Student: Which surface of the target, a carrier domain-containing protein from Hymenobacteraceae, does this antibody Fv cover?

The target is MHSYTNRLRYDVACLISDLKHIETFQLLRKPQLEQHGLELLDVVDIILEVEKKYGVEITDDLPVFTIHDFAHIIEVQSLRQAS

The starting binder is VH: QVQLQQSGAELVKPGASVKLSCKASGYDFDFFYMYWVKQRPGQGLEWIGEILYEDGDINFNEKFKSKATLTVDKSSSTAYMQLSSLTSEDSAVYYCTRDDGKEYWGQGTLVTVSA VL: DIQMTQSPASLSVSVGETVTITCRASENVGLELAWYQQKQGKSPQLLVYAVQFLEDGVPSRFSGSGSGTQYSLKINSLQSEDFGSYYCQHADKFPYTFGGGTKLEIK

Predicted starting complex, target first:
């Protein structure tokens, strides 16, 4: 049984883990980015890497507080661009 | 390596209940849904429902909401599905499955409901 | 519920042939479309997720495509290990549903 949204949650955690050197399961356990000492510039780095990897645009009005926020944005924006 | 080990085959009488288990091994599974799937010959595959170990968050196919009860035991990394008021329609193979970056399936548990 | 109509129901083909299996959803399922293979007596295995991405370890002769309500699984140059049943599955909204299956048999 497969849910792409749930797979993306894991993939984003792995991306952040590689970029910021935080254990993947720590990110999954505490999905709010602020809980890991990530500051504004760290979040900008994550946004840019997500945009690069998935070919999506994350505008300033989109919430990016949690791993779930990124997973949702990726799925929605990828669908819009596939048209 | 993540492995899902399901309980053995069940032969049960109509009207009884059965509790099936799915033991996860390897990594911490607190944050991944465990899905349950039914397969009958001629009926294909049916999603029964899902449970998240972390929150005990449960989503059901409405068709199975009164038939199946999903629970987890975090200390043993085991998910359970109880099937109640068994009929011949419940005779099937039941799978557990999860995705932790790669999708894994248990080996299936055959349930046979026979008078 | 979203109905997943899969065709053909069965297909008899030879090793080396190219096969296309189709899946029609009663509603747009976006990217929430997966393909499964099930060999006789075995558990289902994920082949393709998000319409077009291959699960790790799946050979490149498999490909997925489609959008909206029409989706396809293509198998180029069939191998003997490819015979079995194939299912599409959506996860767009509850309940998640599978197609009726396609049984791929050796000719």
């Amino acid at each position: 049984m497969h849910s792409y949204t749930n797979r993306l949650r894991y993939d984003v955690a792995c991306l952040i883990s590689d970029l910021k050197h935080i254990e993947t399961f720590q990110l999954l356990r505490k999905p709010q980015l602020e809980q890991h000492g990530l500051e504004l510039l760290d979040v900008v780095d994550i946004i840019l890497e997500v945009e690069k990897k998935y070919g999506v645009e994350i505008t300033d009005d989109l919430p990016v507080f949690t791993i779930h926020d990124f997973a949702h944005i990726i799925e929605v924006q990828s669908l819009r661009q596939a048209s | 390596q993540v492995q899902l080990q399901q309980s053995g085959a069940e032969l049960v009488k109509p009207g009884a209940s059965v509790k099936l288990s799915c033991k996860a091994s390897g990594y911490d599974f607190d944050f991944f849904y465990m899905y349950w799937v039914k397969q009958r010959p001629g009926q294909g595959l049916e999603w029964i429902g899902e449970i998240l170990y972390e929150d005990g968050d449960i989503n059901f196919n409405e068709k199975f909401k009164s038939k199946a009860t999903l629970t987890v035991d975090k200390s043993s990394s085991t998910a359970y599905m109880q099937l109640s008021s068994l009929t011949s329609e419940d005779s099937a193979v039941y799978y557990c499955t999860r995705d932790d970056g790669k999708e894994y399936w248990g080996q299936g548990t055959l349930v046979t409901v026979s008078a | 519920d979203i109905q997943m109509t899969q065709s053909p129901a069965s297909l008899s083909v030879s090793v080396g042939e190219t096969v296309t299996i189709t899946c029609r959803a009663s509603e747009n399922v976006g990217l929430e479309l997966a393909w499964y293979q099930q060999k006789q007596g075995k558990s289902p295995q994920l082949l393709v997720y998000a319409v077009q991405f291959l699960e790790d370890g799946v050979p490149s002769r498999f490909s997925g495509s489609g959008s909206g309500t029409q989706y396809s699984l293509k198998i180029n140059s069939l191998q003997s290990e490819d015979f079995g049943s194939y299912y599409c599955q959506h996860a767009d909204k509850f309940p998640y549903t599978f197609g009726g299956g396609t049984k791929l048999e050796i000719k």

Tutor: It covers the N-terminal tail, M1 to S3, the helix that follows, and helical patches around F25 and L79. H: and L: mark the binder's heavy and light chains, each numbered sequentially; unprefixed residues are the target's. All structures and binding effects here come from a model, without any assay. The best design so far is our template.

Student: Should L:E32Y with L:A50M bind worse than the starting template?

Tutor: Yes, far worse in the prediction. L:E32 hydrogen-bonds to T5 and the backbone of Y4 and T5, while L:A50 lies against Y4. The larger replacements may crowd that spot, but no reliable complex emerges to show it.

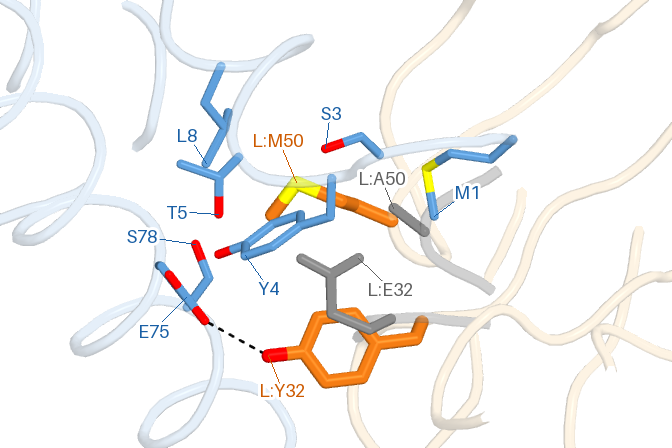
L:E32Y and L:A50M near Y4, T5 and E75, with old side chains gray, new ones orange and target residues blue. Each close-up shows one of several predicted models, with close polar atoms joined by dashes; the text goes by what most predictions agree on, which may be fewer bonds.

Student: True or false: H:D30A with H:D100S binds less tightly than the template.

Tutor: True, as modelled. Position H:30 has no lasting contact either way, and H:100 only grazes the target. Yet the binder shifts, and H:Y35 loses its hold on M1 and its hydrogen bond to N6, so the cost may be indirect.

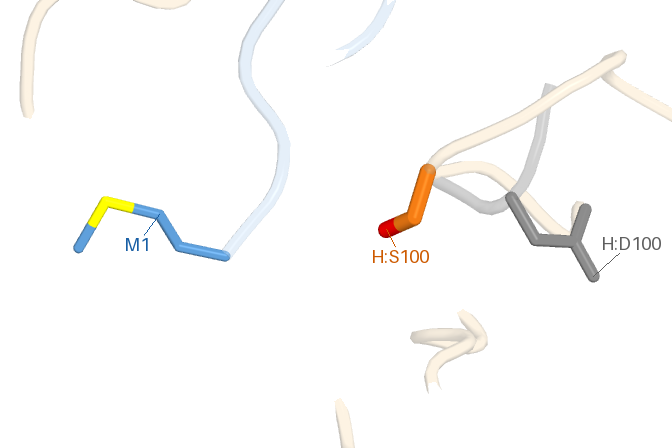
H:D100S shown with M1.

Student: Is a design with H:E103W, L:F53V and L:Q89F likely to gain or lose affinity?

Tutor: Likely to lose a great deal. H:E103 and L:Q89 hydrogen-bond to the backbone of M1 and H2 respectively, while L:F53 just brushes Y4. The variant cannot be placed reliably; aromatics may overfill the pocket holding the tail.

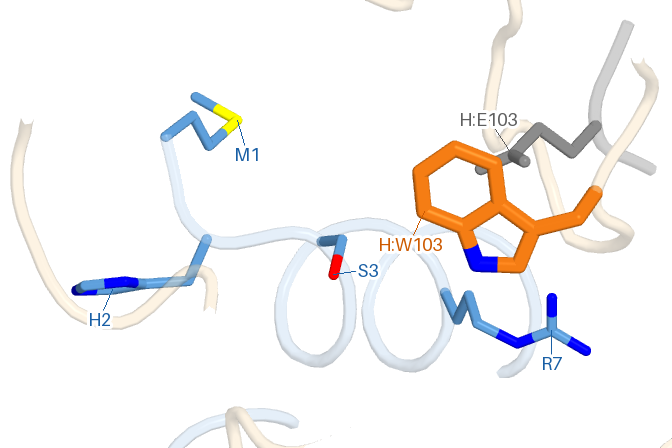
H:E103W beside M1, H2 and R7.

Student: Are H:D30Q, H:F31P and L:F53L harmful or helpful?

Tutor: Roughly neutral, by prediction. Proline at H:31 touches F25 and L28 where phenylalanine touched L28 and R29. H:Q30 now grazes R29, and L:L53 still only skims Y4. This edge seems tolerant, but the template stays.

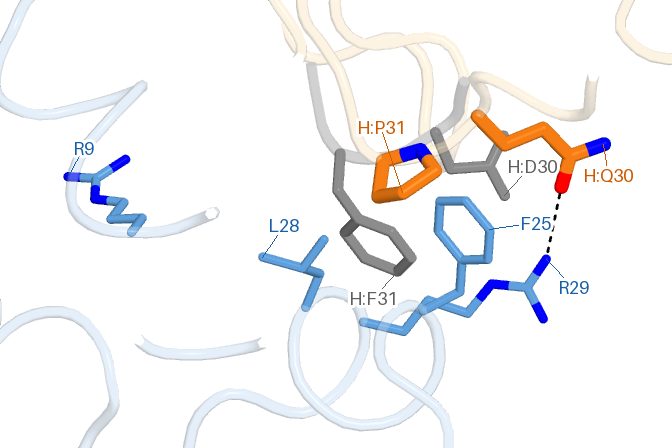
H:F31P and H:D30Q near F25, L28 and R29.

Student: For deciding what to keep, should H:E103Y with L:F53T bind worse?

Tutor: Yes, it should. Tyrosine at H:103 bonds to the backbone of H2 as well as M1, but H:V37 and L:Y36 lose their contacts with M1, and L:T53 leaves Y4. The new bond may come at the cost of seating M1 properly.

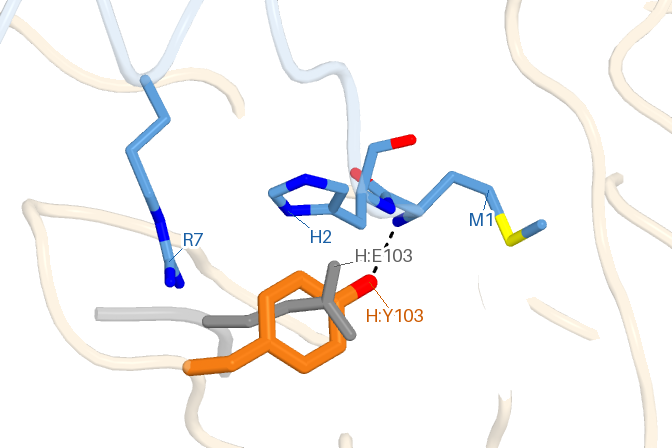
H:E103Y with M1, H2 and R7.

Student: True or false: combining H:F32M, H:Y35F, L:F53K and L:A91S weakens binding.

Tutor: False; predicted binding tightens, and all four enter the template. In CDR-L3, L:S91 keeps alanine's contact with S3 and adds a hydrogen bond to the H2 backbone. That may outweigh H:F35 losing the N6 bond and H:M32 giving up the packing against Y10 and F25. L:K53 still just skims Y4. No single replacement can be credited.

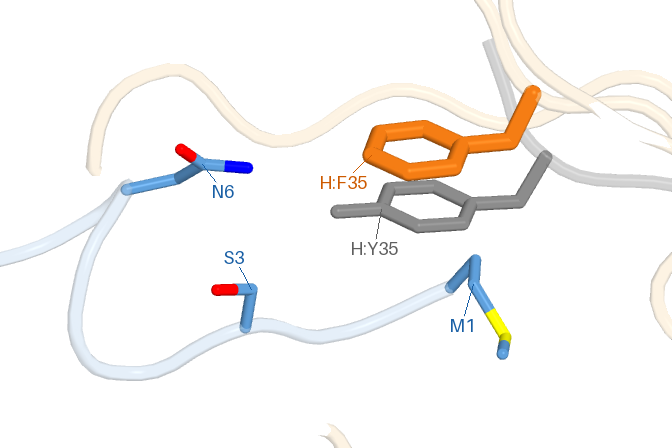
H:Y35F near M1, S3 and N6.

Student: Would L:L31F with L:A50G gain or lose affinity?

Tutor: It is expected to lose heavily. L:F31 keeps leucine's contacts with Y4, S78 and L79 and adds A82. However, glycine removes the L:A50 methyl that rests on Y4, and L:Y49 also loses Y4. Poorer support for that ring is a plausible cause.

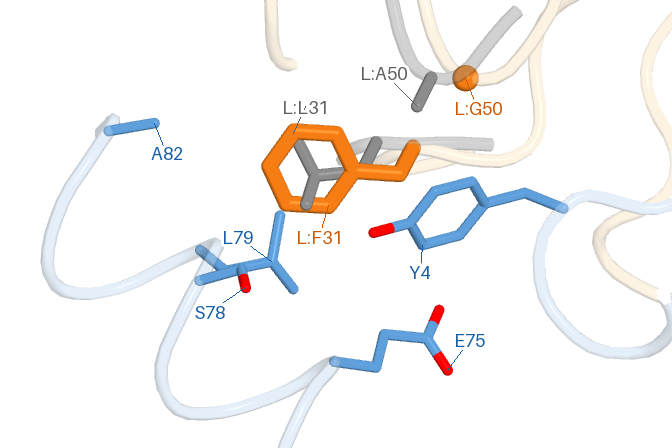
L:L31F and L:A50G with Y4, S78, L79 and A82.

Student: Do H:Y27N, L:Y49F and L:S91F harm or help the complex?

Tutor: They are predicted to harm it. L:F91 touches H2 and S3 but has no hydroxyl for the H2 backbone bond. Framework L:F49 keeps Y4 and R7 but loses H2, and H:N27 drops a faint Y10 contact. Extra hydrophobic packing seems a poor substitute for polar anchoring here.

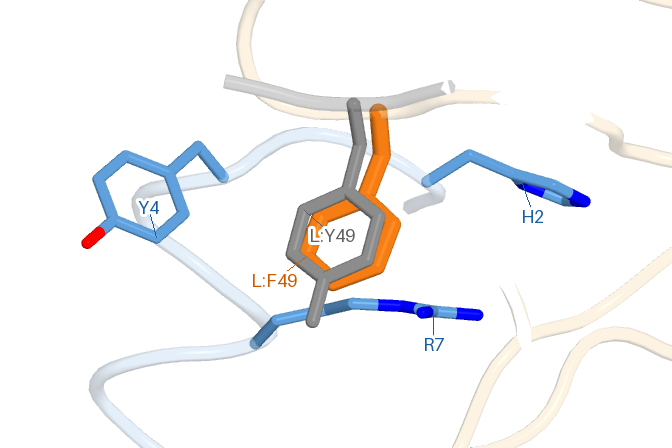
L:Y49F beside H2, Y4 and R7.

Student: Should H:Y27W, H:T97D and H:D99A together bind worse than the template?

Tutor: No, about the same in the model, so the template stands. In CDR-H3, H:A99 forfeits a salt bridge with R7 and a hydrogen bond to H2. H:D97 keeps threonine's bond to the M1 backbone but not its packing, and H:W27 is out of contact. The contacts do not explain why these losses cost so little.

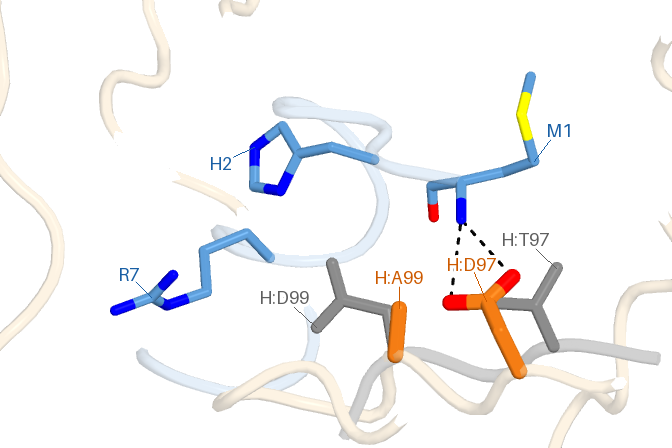
H:D99A and H:T97D near M1, H2 and R7.

Student: True or false: the H:E54Q, H:E103R, L:E32W design binds less tightly.

Tutor: True, and the predicted drop is large, leaving no trustworthy arrangement. The three glutamates respectively pair with R29, bond to the M1 and H2 backbone, and bond to Y4 and T5. Arginine at H:103 could also be repelled by the target's positive N-terminus.

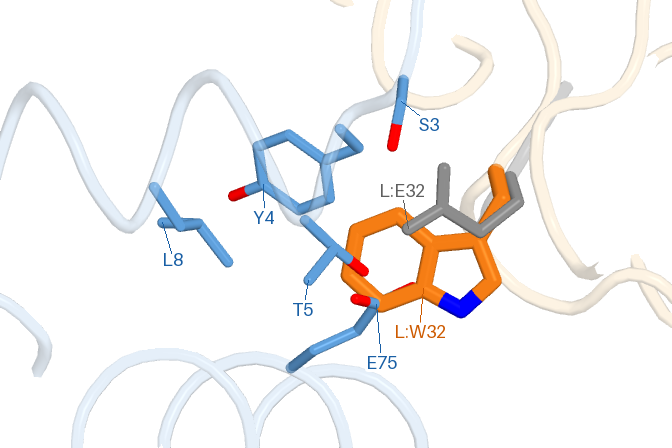
L:E32W laid onto the earlier design's pose, near Y4, T5 and E75.

Student: How would you assess affinity with H:D28T, H:M32F, H:E103D and L:K53F?

Tutor: It probably falls. Aspartate at H:103 keeps the charge but loses the backbone bonds to M1 and H2, presumably because it is shorter. H:F32 regains Y10, L:F53 skims Y4 as lysine did, and H:T28 loses a faint F25 contact.

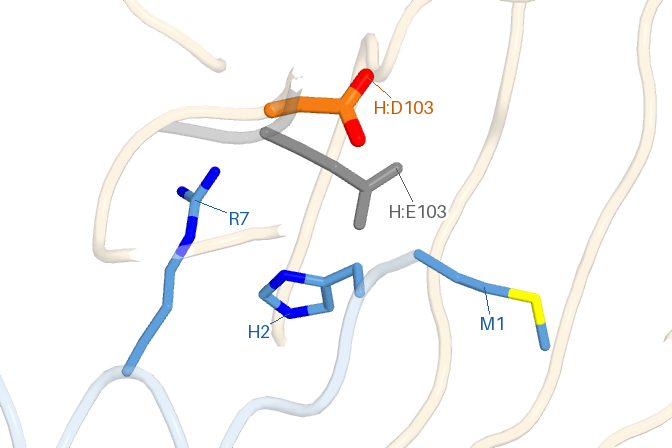
H:E103D with M1, H2 and R7.

Student: Are H:D100H, H:K102R and L:S91R harmful or helpful?

Tutor: Very harmful by prediction, with no dependable complex. H:D100 lies against Y10 and bonds to it through its own backbone, while H:K102 grazes R7. A long, charged arginine may not fit where little L:S91 meets H2, though any of the three could contribute.

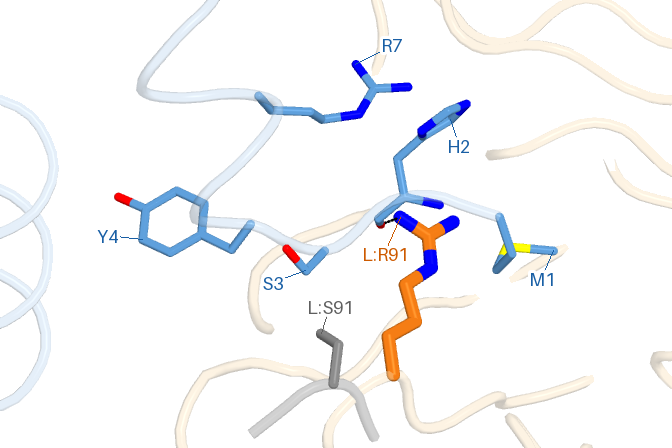
L:S91R near H2, S3 and Y4.

Student: Should I expect worse binding from H:D28T, H:F31Y and L:Y96W?

Tutor: No, expect better; all three join the template. H:Y31 adds R29 to its contacts with F25 and L28. L:W96 meets M1 and S3 as tyrosine did, perhaps more snugly with its larger ring. H:T28 again lets go of F25, and elsewhere the H:G101 backbone gains a bond to R7.

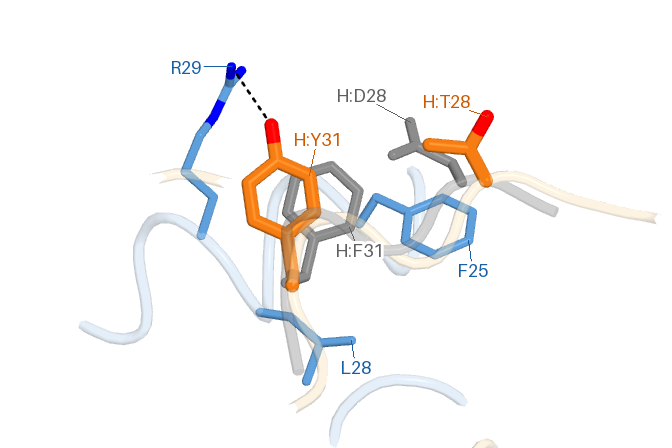
H:F31Y and H:D28T near F25, L28 and R29.

Student: True or false: H:Y31E with H:F35Y loosens binding.

Tutor: False; computed binding improves, and both are kept. In CDR-H1, H:E31 forms a salt bridge with R29 and a backbone hydrogen bond to R9. It leaves F25, but H:F29 now settles against Y10, T24 and F25. The restored H:Y35 hydroxyl bonds to N6 again. These gains apparently outweigh two lost hydrogen bonds to H2.

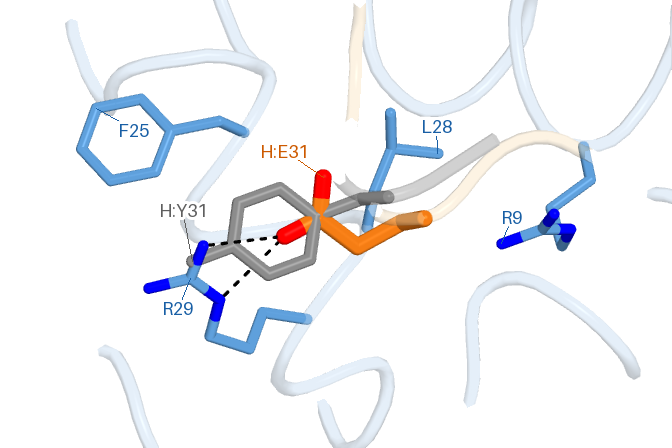
H:Y31E with R9, F25, L28 and R29.

Student: Are H:G101F and H:K102Y likely to gain or lose affinity?

Tutor: Likely to lose a lot. H:F101 reaches N6, Y10 and L28 but loses glycine's backbone bond to R7, which H:Y102 merely grazes, as lysine did. The binder shifts, and H:F29 loses Y10 and T24. The new ring may be displacing CDR-H1.

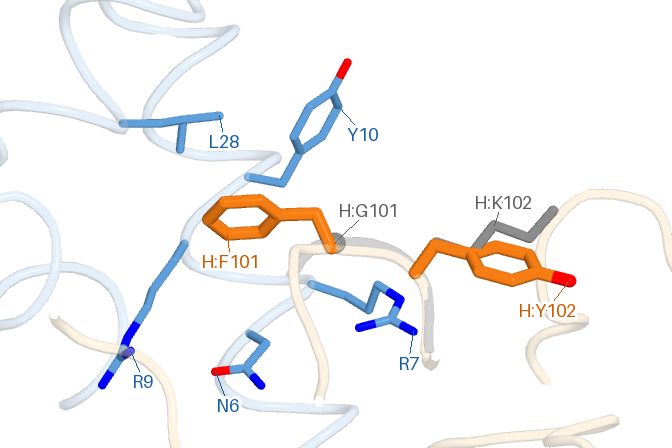
H:G101F and H:K102Y near N6, R7, Y10 and L28, with the old binder laid onto the new pose.

Student: Which design is best overall?

Tutor: The template carrying H:D28T, H:F31E, H:F32M, L:F53K, L:A91S and L:Y96W, with H:Y35 restored. It is predicted to bind far better than the start, with a confidently modelled interface.

Its sequence is VH: QVQLQQSGAELVKPGASVKLSCKASGYTFDEMYMYWVKQRPGQGLEWIGEILYEDGDINFNEKFKSKATLTVDKSSSTAYMQLSSLTSEDSAVYYCTRDDGKEYWGQGTLVTVSA VL: DIQMTQSPASLSVSVGETVTITCRASENVGLELAWYQQKQGKSPQLLVYAVQKLEDGVPSRFSGSGSGTQYSLKINSLQSEDFGSYYCQHSDKFPWTFGGGTKLEIK

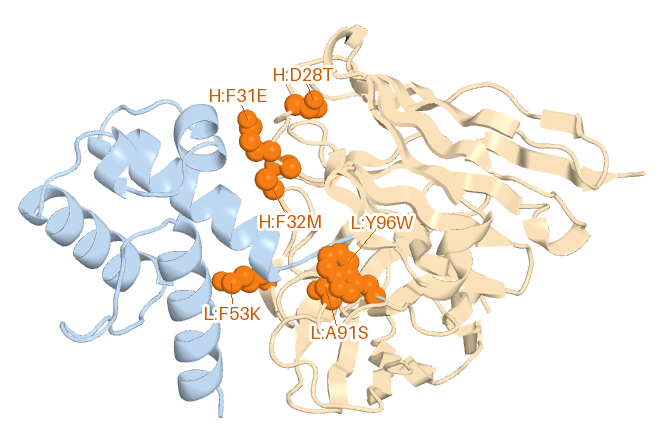
The whole final complex, target pale blue and binder pale orange, with side chains that differ from the start as orange spheres.

Student: So what does this target want from a binder?

Tutor: The predictions favor a fitted pocket for its tail. H:Y35, H:V37, H:W47, L:W96 and L:F98 give M1 a hydrophobic lining, while polar L:Y36, L:Q89 and small L:S91 bond to the tail's backbone. Glutamate suits H:103: every design replacing it fares worse, though always with other changes present.

Y4 sits best among L:L31, L:Y49 and compact L:A50, with L:E32 bonding to the helix's start despite nearby E75. The patch of Y10, F25 and L28 takes hydrophobic H:F29 and H:M32. Acids complement the arginines, H:E31 at R29 and L:E55 and H:D99 at R7, although H:D99 appears dispensable in one combination.

The predictions argue against bulky replacements at L:32, L:89, L:91 and H:101, and against either enlarging or removing the L:A50 side chain. Since replacements come in groups, these position-by-position preferences remain inferences.